Researcher: The target is DNA-binding protein 7D from Sulfolobus acidocaldarius: MRGSHHHHHHGSVKVKFLLNGEEKEVDTSKIRDVSRQGKNVKFLYNDNGKYGAGNVDEKDAPKELLDMLARAEREKKLN

The starting antibody Fv, numbered sequentially along each chain, is: VH: DVQLQESGPSLVKPSQTLSLTCSVTGDSVTNEYWSWIRKFPGNRLEYMGYVNFGGRARYNPSLKSRISITRDTSKNQYYLDLNSVTTEDTATYYCANIVKIYWGQGTLVTVSA VL: DIVLTQSPATLSVTPGNSVSLSCRASQSVGKGLHWYQQKSHESPRLLIKYISERVSGIPSRFSGSGSGTDFTLSINSVETEDFGMYFCQQAYQNLPTFGGGTKLEIK

Backbone model:
């Protein structure tokens, strides 16, 4: 085993999704809210002051987004 | 186009719960982030909170102990409940969409004995 | 929360003159700064989004500028229908916040 491979470089993780038929991607660091709707993961993002809403199939969601979803689902909020 | 229409009582007594409805047309309440904003008589605007795609809400911390924002997907409506109101809650209440930057018409609610 | 400070609180102007309204943020808001007009008994009307993007249907005498923490709404040749309240709004944090407003009134 090479000694340096216990490090995991955190680069930005991108979520690819369709917005109005066009492929878009957003860094998970810009995601402000996430929720589940059926088989979809839906999220609110803010890109340098511009809110947007995204949607991806759960099977296509990166682990970082799924981790955010799991944390949000554990949080006790009404509705 | 998306249209937002507030409805509910115009007069509420102190200590009661203020309950308002926002009816949404042109979009689904499950597709976006839907919010409540109020304007006080002195022209101050306050963002009260929103409800997300999954029906969970995020609230202004100053209101968190008294506020509930919920939705009914079958009616395409979302709601504001503000508990234990006082005369200081007298304001015009607006429903709004945080992403598309749409506002409803607004409804004045007076809290008075 | 990001605090937005608007100045002046009241601005008196003769129709035909030009004015500038200031909005200062307690920290950077990126491009997430919007301007609204609100006349008596009306809902807020979005004038300028993202610092400088005039909304369709808004007269060209309205313009927005600024960056970082300092922003300005300019109205060239104020018309009588322009009197009312003007608010800035940050749309950067998890919940937006509003400035305290500037009242534009006839001199």
């Amino acid at each position: 085993m090479r000694g340096s491979h216990h490090h995991h470089h955190h680069g930005s993780v991108k979520v690819k999704f369709l917005l109005n038929g066009e492929e878009k991607e957003v860094d998970t660091s810009k995601i402000r809210d996430v929720s589940r709707q059926g088989k979809n993961v839906k999220f609110l993002y803010n890109d340098n002051g511009k809110y947007g809403a995204g949607n991806v199939d759960e099977k296509d969601a990166p682990k970082e987004l799924l981790d955010m979803l799991a944390r949000a689902e554990r949080e006790k909020k009404l509705n | 186009d998306v249209q937002l229409q507030e409805s509910g009582p115009s007069l509420v007594k102190p200590s009661q719960t203020l309950s308002l409805t926002c009816s949404v047309t042109g979009d689904s309440v499950t597709n976006e982030y839907w919010s409540w904003i109020r304007k006080f008589p002195g022209n101050r605007l306050e963002y009260m909170g929103y409800v997300n795609f999954g029906g969970r809400a995020r609230y202004n911390p100053s209101l968190k102990s008294r506020i509930s924002i919920t939705r009914d997907t079958s009616k395409n409506q979302y709601y504001l409940d503000l508990n234990s109101v006082t005369t200081e809650d007298t304001a015009t209440y607006y429903c709004a969409n945080i992403v598309k930057i749409y506002w409803g018409q607004g409804t004045l609610v007076t809290v008075s004995a | 929360d990001i605090v937005l400070t608007q100045s002046p609180a009241t601005l008196s102007v003769t129709p035909g003159n030009s004015v500038s309204l200031s909005c200062r943020a307690s920290q950077s808001v990126g491009k997430g700064l919007h301007w609204y007009q609100q006349k008596s008994h009306e809902s807020p009307r979005l004038l300028i989004k993202y610092i400088s993007e005039r909304v369709s249907g808004i007269p060209s005498r309205f313009s927005g500028s600024g960056s970082g923490t300092d922003f300005t709404l300019s109205i060239n040749s104020v018309e009588t229908e322009d009197f009312g309240m003007y608010f800035c709004q940050q749309a950067y944090q998890n919940l937006p916040t509003f400035g305290g407003g500037t009242k534009l009134e006839i001199k």

Modeller: All structures and effects here are computed predictions, with no laboratory measurement behind them.

Researcher: What does H:Y33L do, in CDR-H1?

Modeller: It is predicted to be beneficial. The tyrosine lies against target D33, F43 and L44 and hydrogen-bonds to the L44 backbone. Leucine keeps only the nonpolar contact with L44, while H:N52 gains a hydrogen bond to target S35. A smaller side chain may let its neighbours settle better. This mutant becomes the parent sequence.

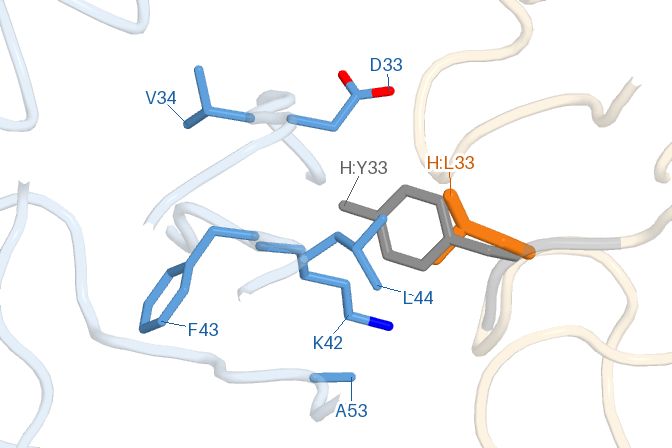
H:Y33L near target D33, F43 and L44, with the old side chain gray, the new one orange and target residues blue. Dashes in these pictures mark polar contacts in a single prediction; some don't hold up in repeat predictions, and the text doesn't count them.

Researcher: And H:R56K and H:R58W in CDR-H2, with H:I98F in CDR-H3?

Modeller: Predicted binding is improved. H:R56 rests against target K76, whereas lysine hydrogen-bonds to the backbone of A72, E73 and E75, at the end of a helix, where exposed carbonyls suit a positive charge. H:W58 trades the arginine's salt bridge with target D33 for contact with L78 and N79, and H:A57 gains a backbone hydrogen bond with L78. H:F98 keeps the isoleucine's contact with target Y51 and adds L44. A better grip on the target's tail may explain the gain, though no single change can take the credit. All three carry forward.

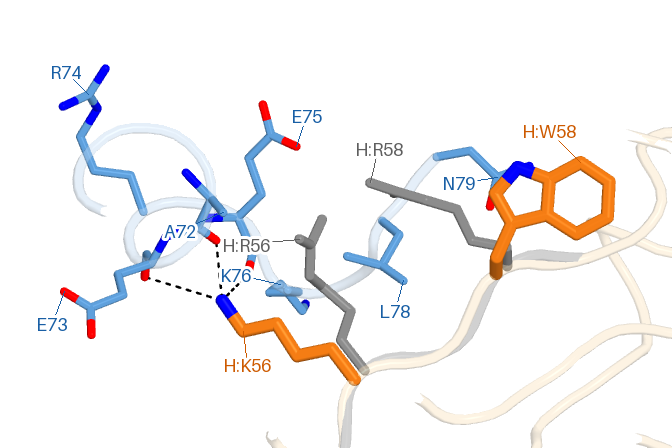
H:R56K and H:R58W with target A72 to K76, L78 and N79.

Researcher: What about H:K100M, also in CDR-H3?

Modeller: The calculation favors it. Neither lysine nor methionine touches the target consistently, and H:L33 loses its contact with target L44, so the contacts don't explain the gain. Methionine joins the parent sequence.

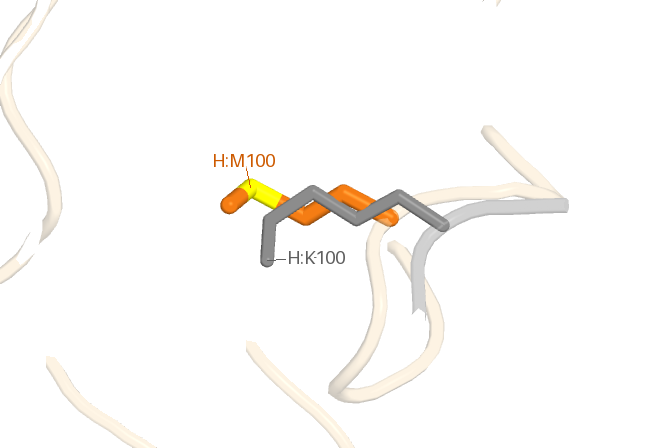
H:K100M, with no target residue close enough to draw.

Researcher: Suppose we combine H:Y50D, H:F98S and L:Y50N.

Modeller: The predicted effect is negative, and the binding pose shifts. H:Y50 hydrogen-bonds to target D33 and lies against L78; aspartate instead forms a salt bridge with R32. H:S98 leaves target L44 and Y51 and only grazes G49, while L:N50 leaves K50 and Y51 and only brushes N48. Small polar groups probably cannot replace the surface these rings cover. The parent sequence stays.

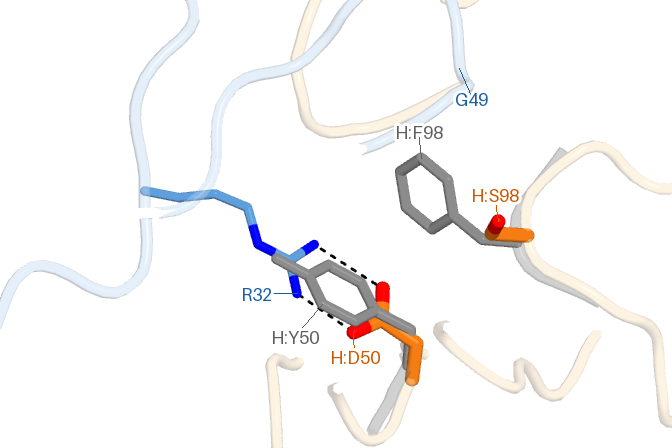
H:Y50D and H:F98S near target R32 and G49, with the old binder overlaid on the new pose.

Researcher: How about L:Y50A alone, in CDR-L2?

Modeller: That is predicted to be deleterious. The tyrosine lies along target K50 and hydrogen-bonds to the Y51 backbone. Alanine still touches K50 but cannot make that bond, suggesting that the tyrosine's reach and hydroxyl matter.

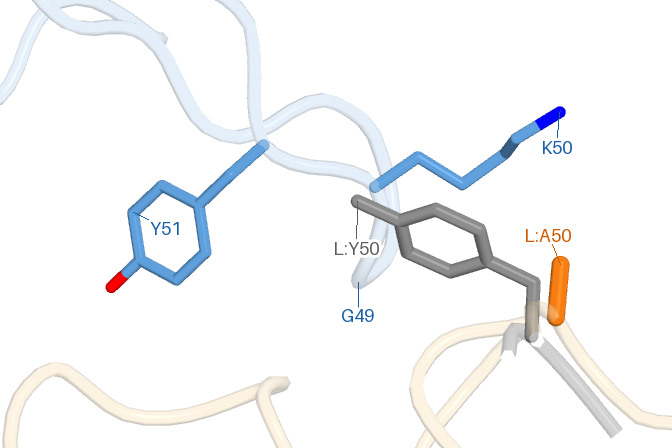
L:Y50A beside target G49, K50 and Y51.

Researcher: What happens with L:K31D, in CDR-L1?

Modeller: It is expected to reduce affinity greatly. Both residues make a backbone hydrogen bond with target N48 and touch K50, and an acid might seem the better neighbour for that lysine. Elsewhere, H:W58 and H:Y59 lose their hold on target N79. The local contacts don't explain so large a drop.

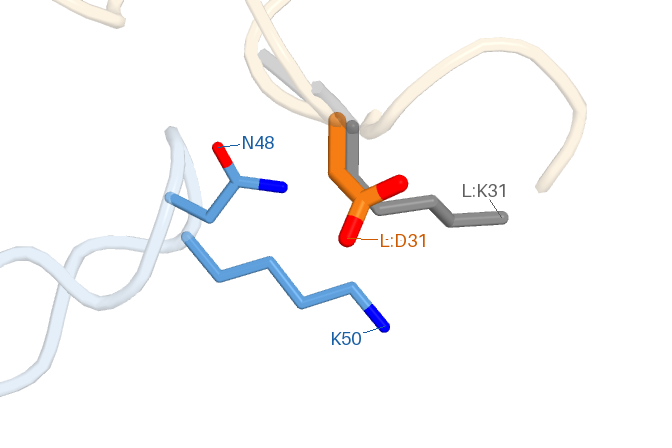
L:K31D beside target N48 and K50.

Researcher: And H:A57M, H:F98H and L:K31Q together?

Modeller: This mutant is disfavored by the calculation. H:M57 keeps the backbone bond with target L78 and adds contact with K77, and H:Y59 engages N79 more fully. H:H98 still meets target L44 and Y51, and L:Q31 still meets N48 and K50. Histidine's polarity or the lost lysine charge could be costly, but the contacts identify no cause.

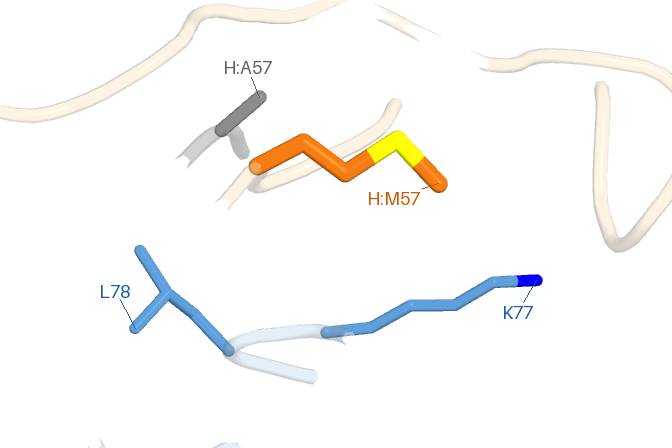
H:A57M beside target K77 and L78.

Researcher: What of H:W58F and H:Y59R with L:G32Y?

Modeller: Predicted binding is sharply reduced, and the pose changes. H:F58 meets target E58 and L66 instead of L78 and N79, and H:R59 loses the tyrosine's contacts with K77 and N79. L:G32 sits lightly against target N48 and G49, whereas tyrosine ends up at R71. There may be no room for a ring at the glycine site, but the heavy-chain changes could equally be responsible.

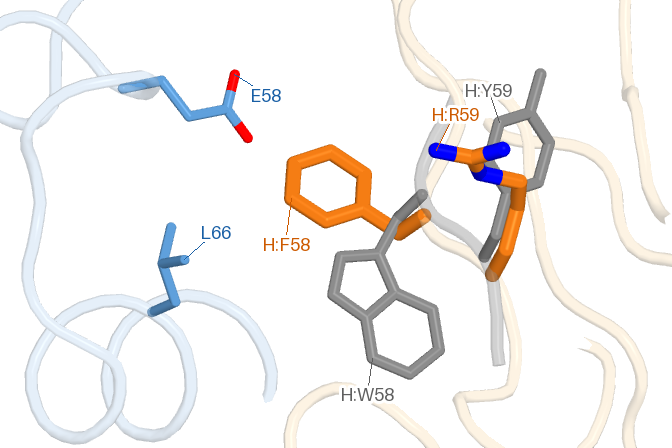
H:W58F and H:Y59R near target E58 and L66, with the old binder overlaid on the new pose.

Researcher: How does L:Y50R fare?

Modeller: Its predicted effect is strongly negative. The complex cannot be placed reliably, so there are no new contacts to interpret. Arginine removes the ring lying along target K50 and may bring like charges together.

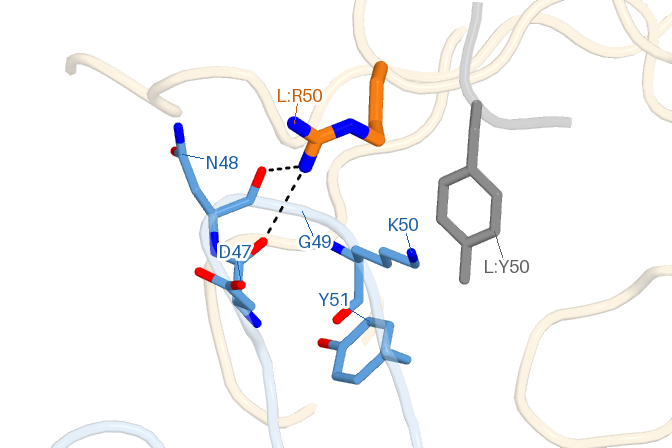
L:Y50R with target residues D47 to Y51.

Researcher: Consider H:Y50H, H:K56E and H:F98Y.

Modeller: Together they are predicted to be highly deleterious. H:H50 loses the hydrogen bond to target D33 and hardly reaches it. H:E56 touches target K76 but gives up the bonds at the helix end, as a carboxylate cannot donate to carbonyls. H:N52, H:A57 and H:W58 all release target L78. H:Y98 keeps L44 and Y51 and adds a hydrogen bond to the latter, so the damage more likely lies in CDR-H2.

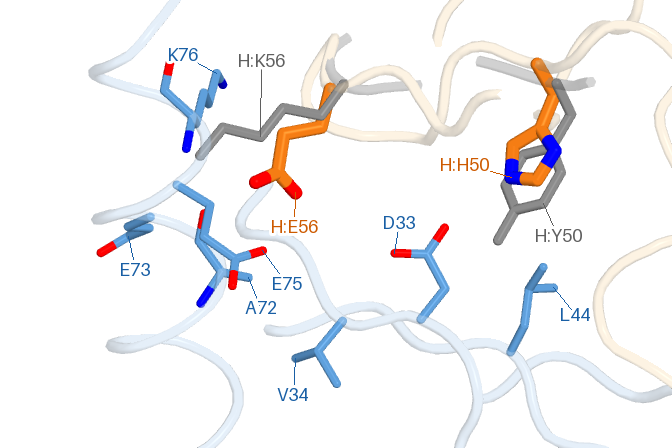
H:K56E and H:Y50H with target D33, A72, E73, E75 and K76.

Researcher: And L:Y50S?

Modeller: Predicted binding is reduced. Serine has a hydroxyl, but it loses the bond to the target Y51 backbone and scarcely reaches K50. The hydroxyl seems useful only when a long side chain delivers it.

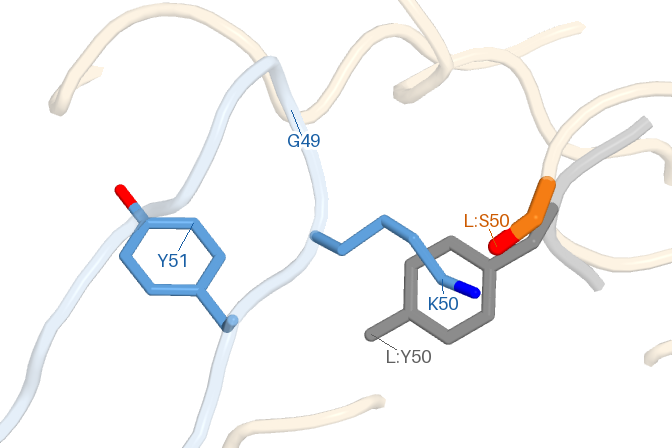
L:Y50S beside target G49, K50 and Y51.

Researcher: What about H:F98I, L:G32D and L:Y50W?

Modeller: The calculation strongly disfavors them, and no dependable arrangement emerges. Isoleucine removes the ring at target L44 and Y51, aspartate adds bulk and charge near N48 and G49, and tryptophan lacks the hydroxyl for the Y51 backbone. Any of these could contribute.

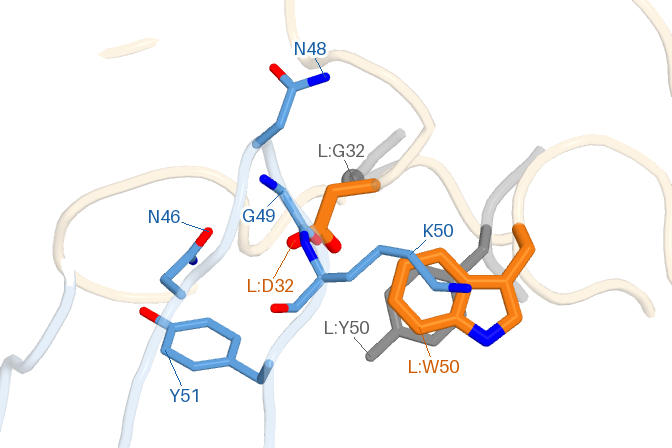
L:Y50W and L:G32D near target N46 and N48 to Y51, with the mutant overlaid on the parent's pose.

Researcher: What does H:F98W do on its own?

Modeller: It is expected to reduce affinity. Tryptophan keeps target L44 and Y51 and also reaches G52, but H:K56 loses its bond to the E73 backbone. The larger ring may nudge the target out of position, so extra contact need not help.

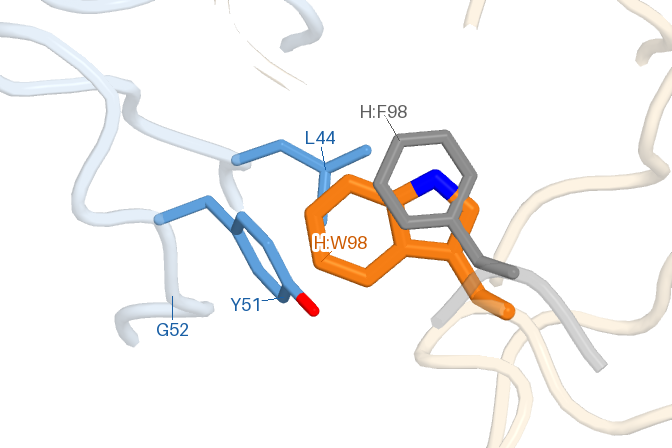
H:F98W against target L44, Y51 and G52.

Researcher: And H:L33I, H:F53Q and H:W58Y?

Modeller: The predicted effect is very negative, with the placement too uncertain to interpret. In the parent sequence, H:L33 only skims target D33 and L44, H:F53 lies on K42 and A53, and H:W58 covers L78 and N79. Losing nonpolar surface at the last two sites is a plausible cause, though no change is isolated.

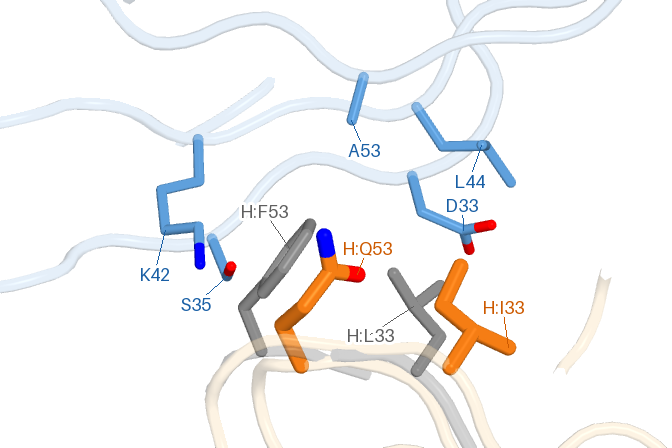
H:F53Q and H:L33I near target D33, S35, K42, L44 and A53.

Researcher: How about H:W58L alone?

Modeller: It is predicted to be deleterious. Leucine makes no lasting contact where tryptophan covers target L78 and N79. H:Y50 and H:N52 also lose L78, and H:K56 loses its bond to E73, although L:N94 gains one to Y51. The broad indole appears to hold the tail in place for its neighbours.

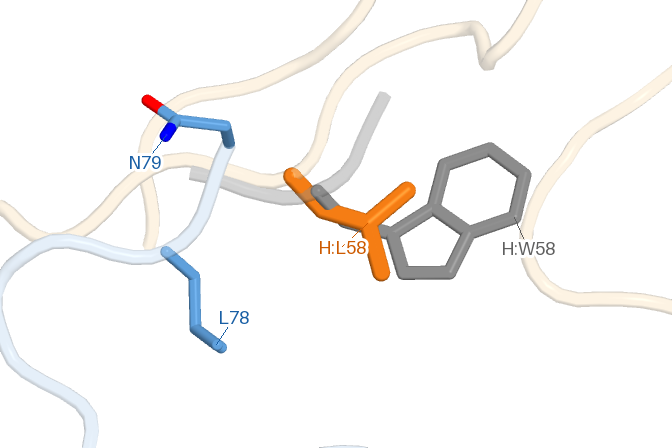
H:W58L with target L78 and N79.

Researcher: Which design is best overall?

Modeller: The one carrying H:Y33L, H:R56K, H:R58W, H:I98F and H:K100M. Its predicted binding is far better than the start's, and its interface is modelled with confidence: VH: DVQLQESGPSLVKPSQTLSLTCSVTGDSVTNELWSWIRKFPGNRLEYMGYVNFGGKAWYNPSLKSRISITRDTSKNQYYLDLNSVTTEDTATYYCANFVMIYWGQGTLVTVSA VL: DIVLTQSPATLSVTPGNSVSLSCRASQSVGKGLHWYQQKSHESPRLLIKYISERVSGIPSRFSGSGSGTDFTLSINSVETEDFGMYFCQQAYQNLPTFGGGTKLEIK

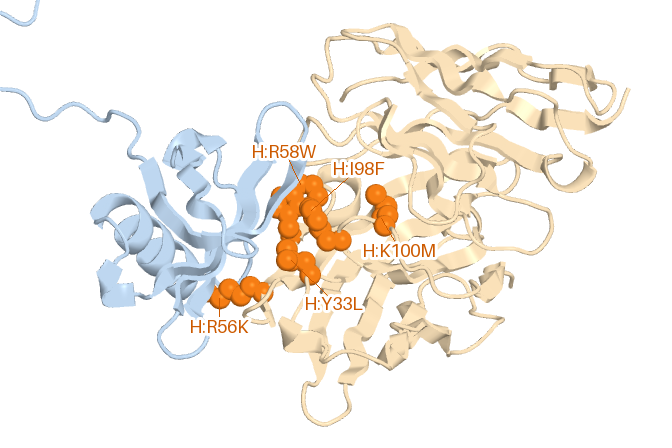
The final complex, with the target pale blue, the binder pale orange and changed side chains as orange spheres.

Researcher: So what does this target want from a binder?

Modeller: The predictions favor holding both its strands and its C-terminal tail. At the tail, they favor tryptophan at H:58 against target L78 and N79, and a positive hydrogen-bond donor, H:K56, at the helix end, with H:A57 and H:Y59 adding backbone bonds. On the strands, H:Y50 and H:N52 hydrogen-bond to target D33, H:F53 covers K42 and A53, and phenylalanine at H:98 suits L44 and Y51 better than tryptophan does.

Around target N48 to Y51, they favor keeping L:K31 and the ring and hydroxyl of L:Y50, while L:A91, L:Y92 and L:N94 bond to target N46 or R32. Leucine at H:33 and methionine at H:100 are preferred for reasons the contacts leave unclear.

They disfavor aspartate at L:31, small residues or arginine at L:50, and leucine at H:58. An acid at H:56 and larger residues at L:32 also look risky, though these appear only alongside other changes.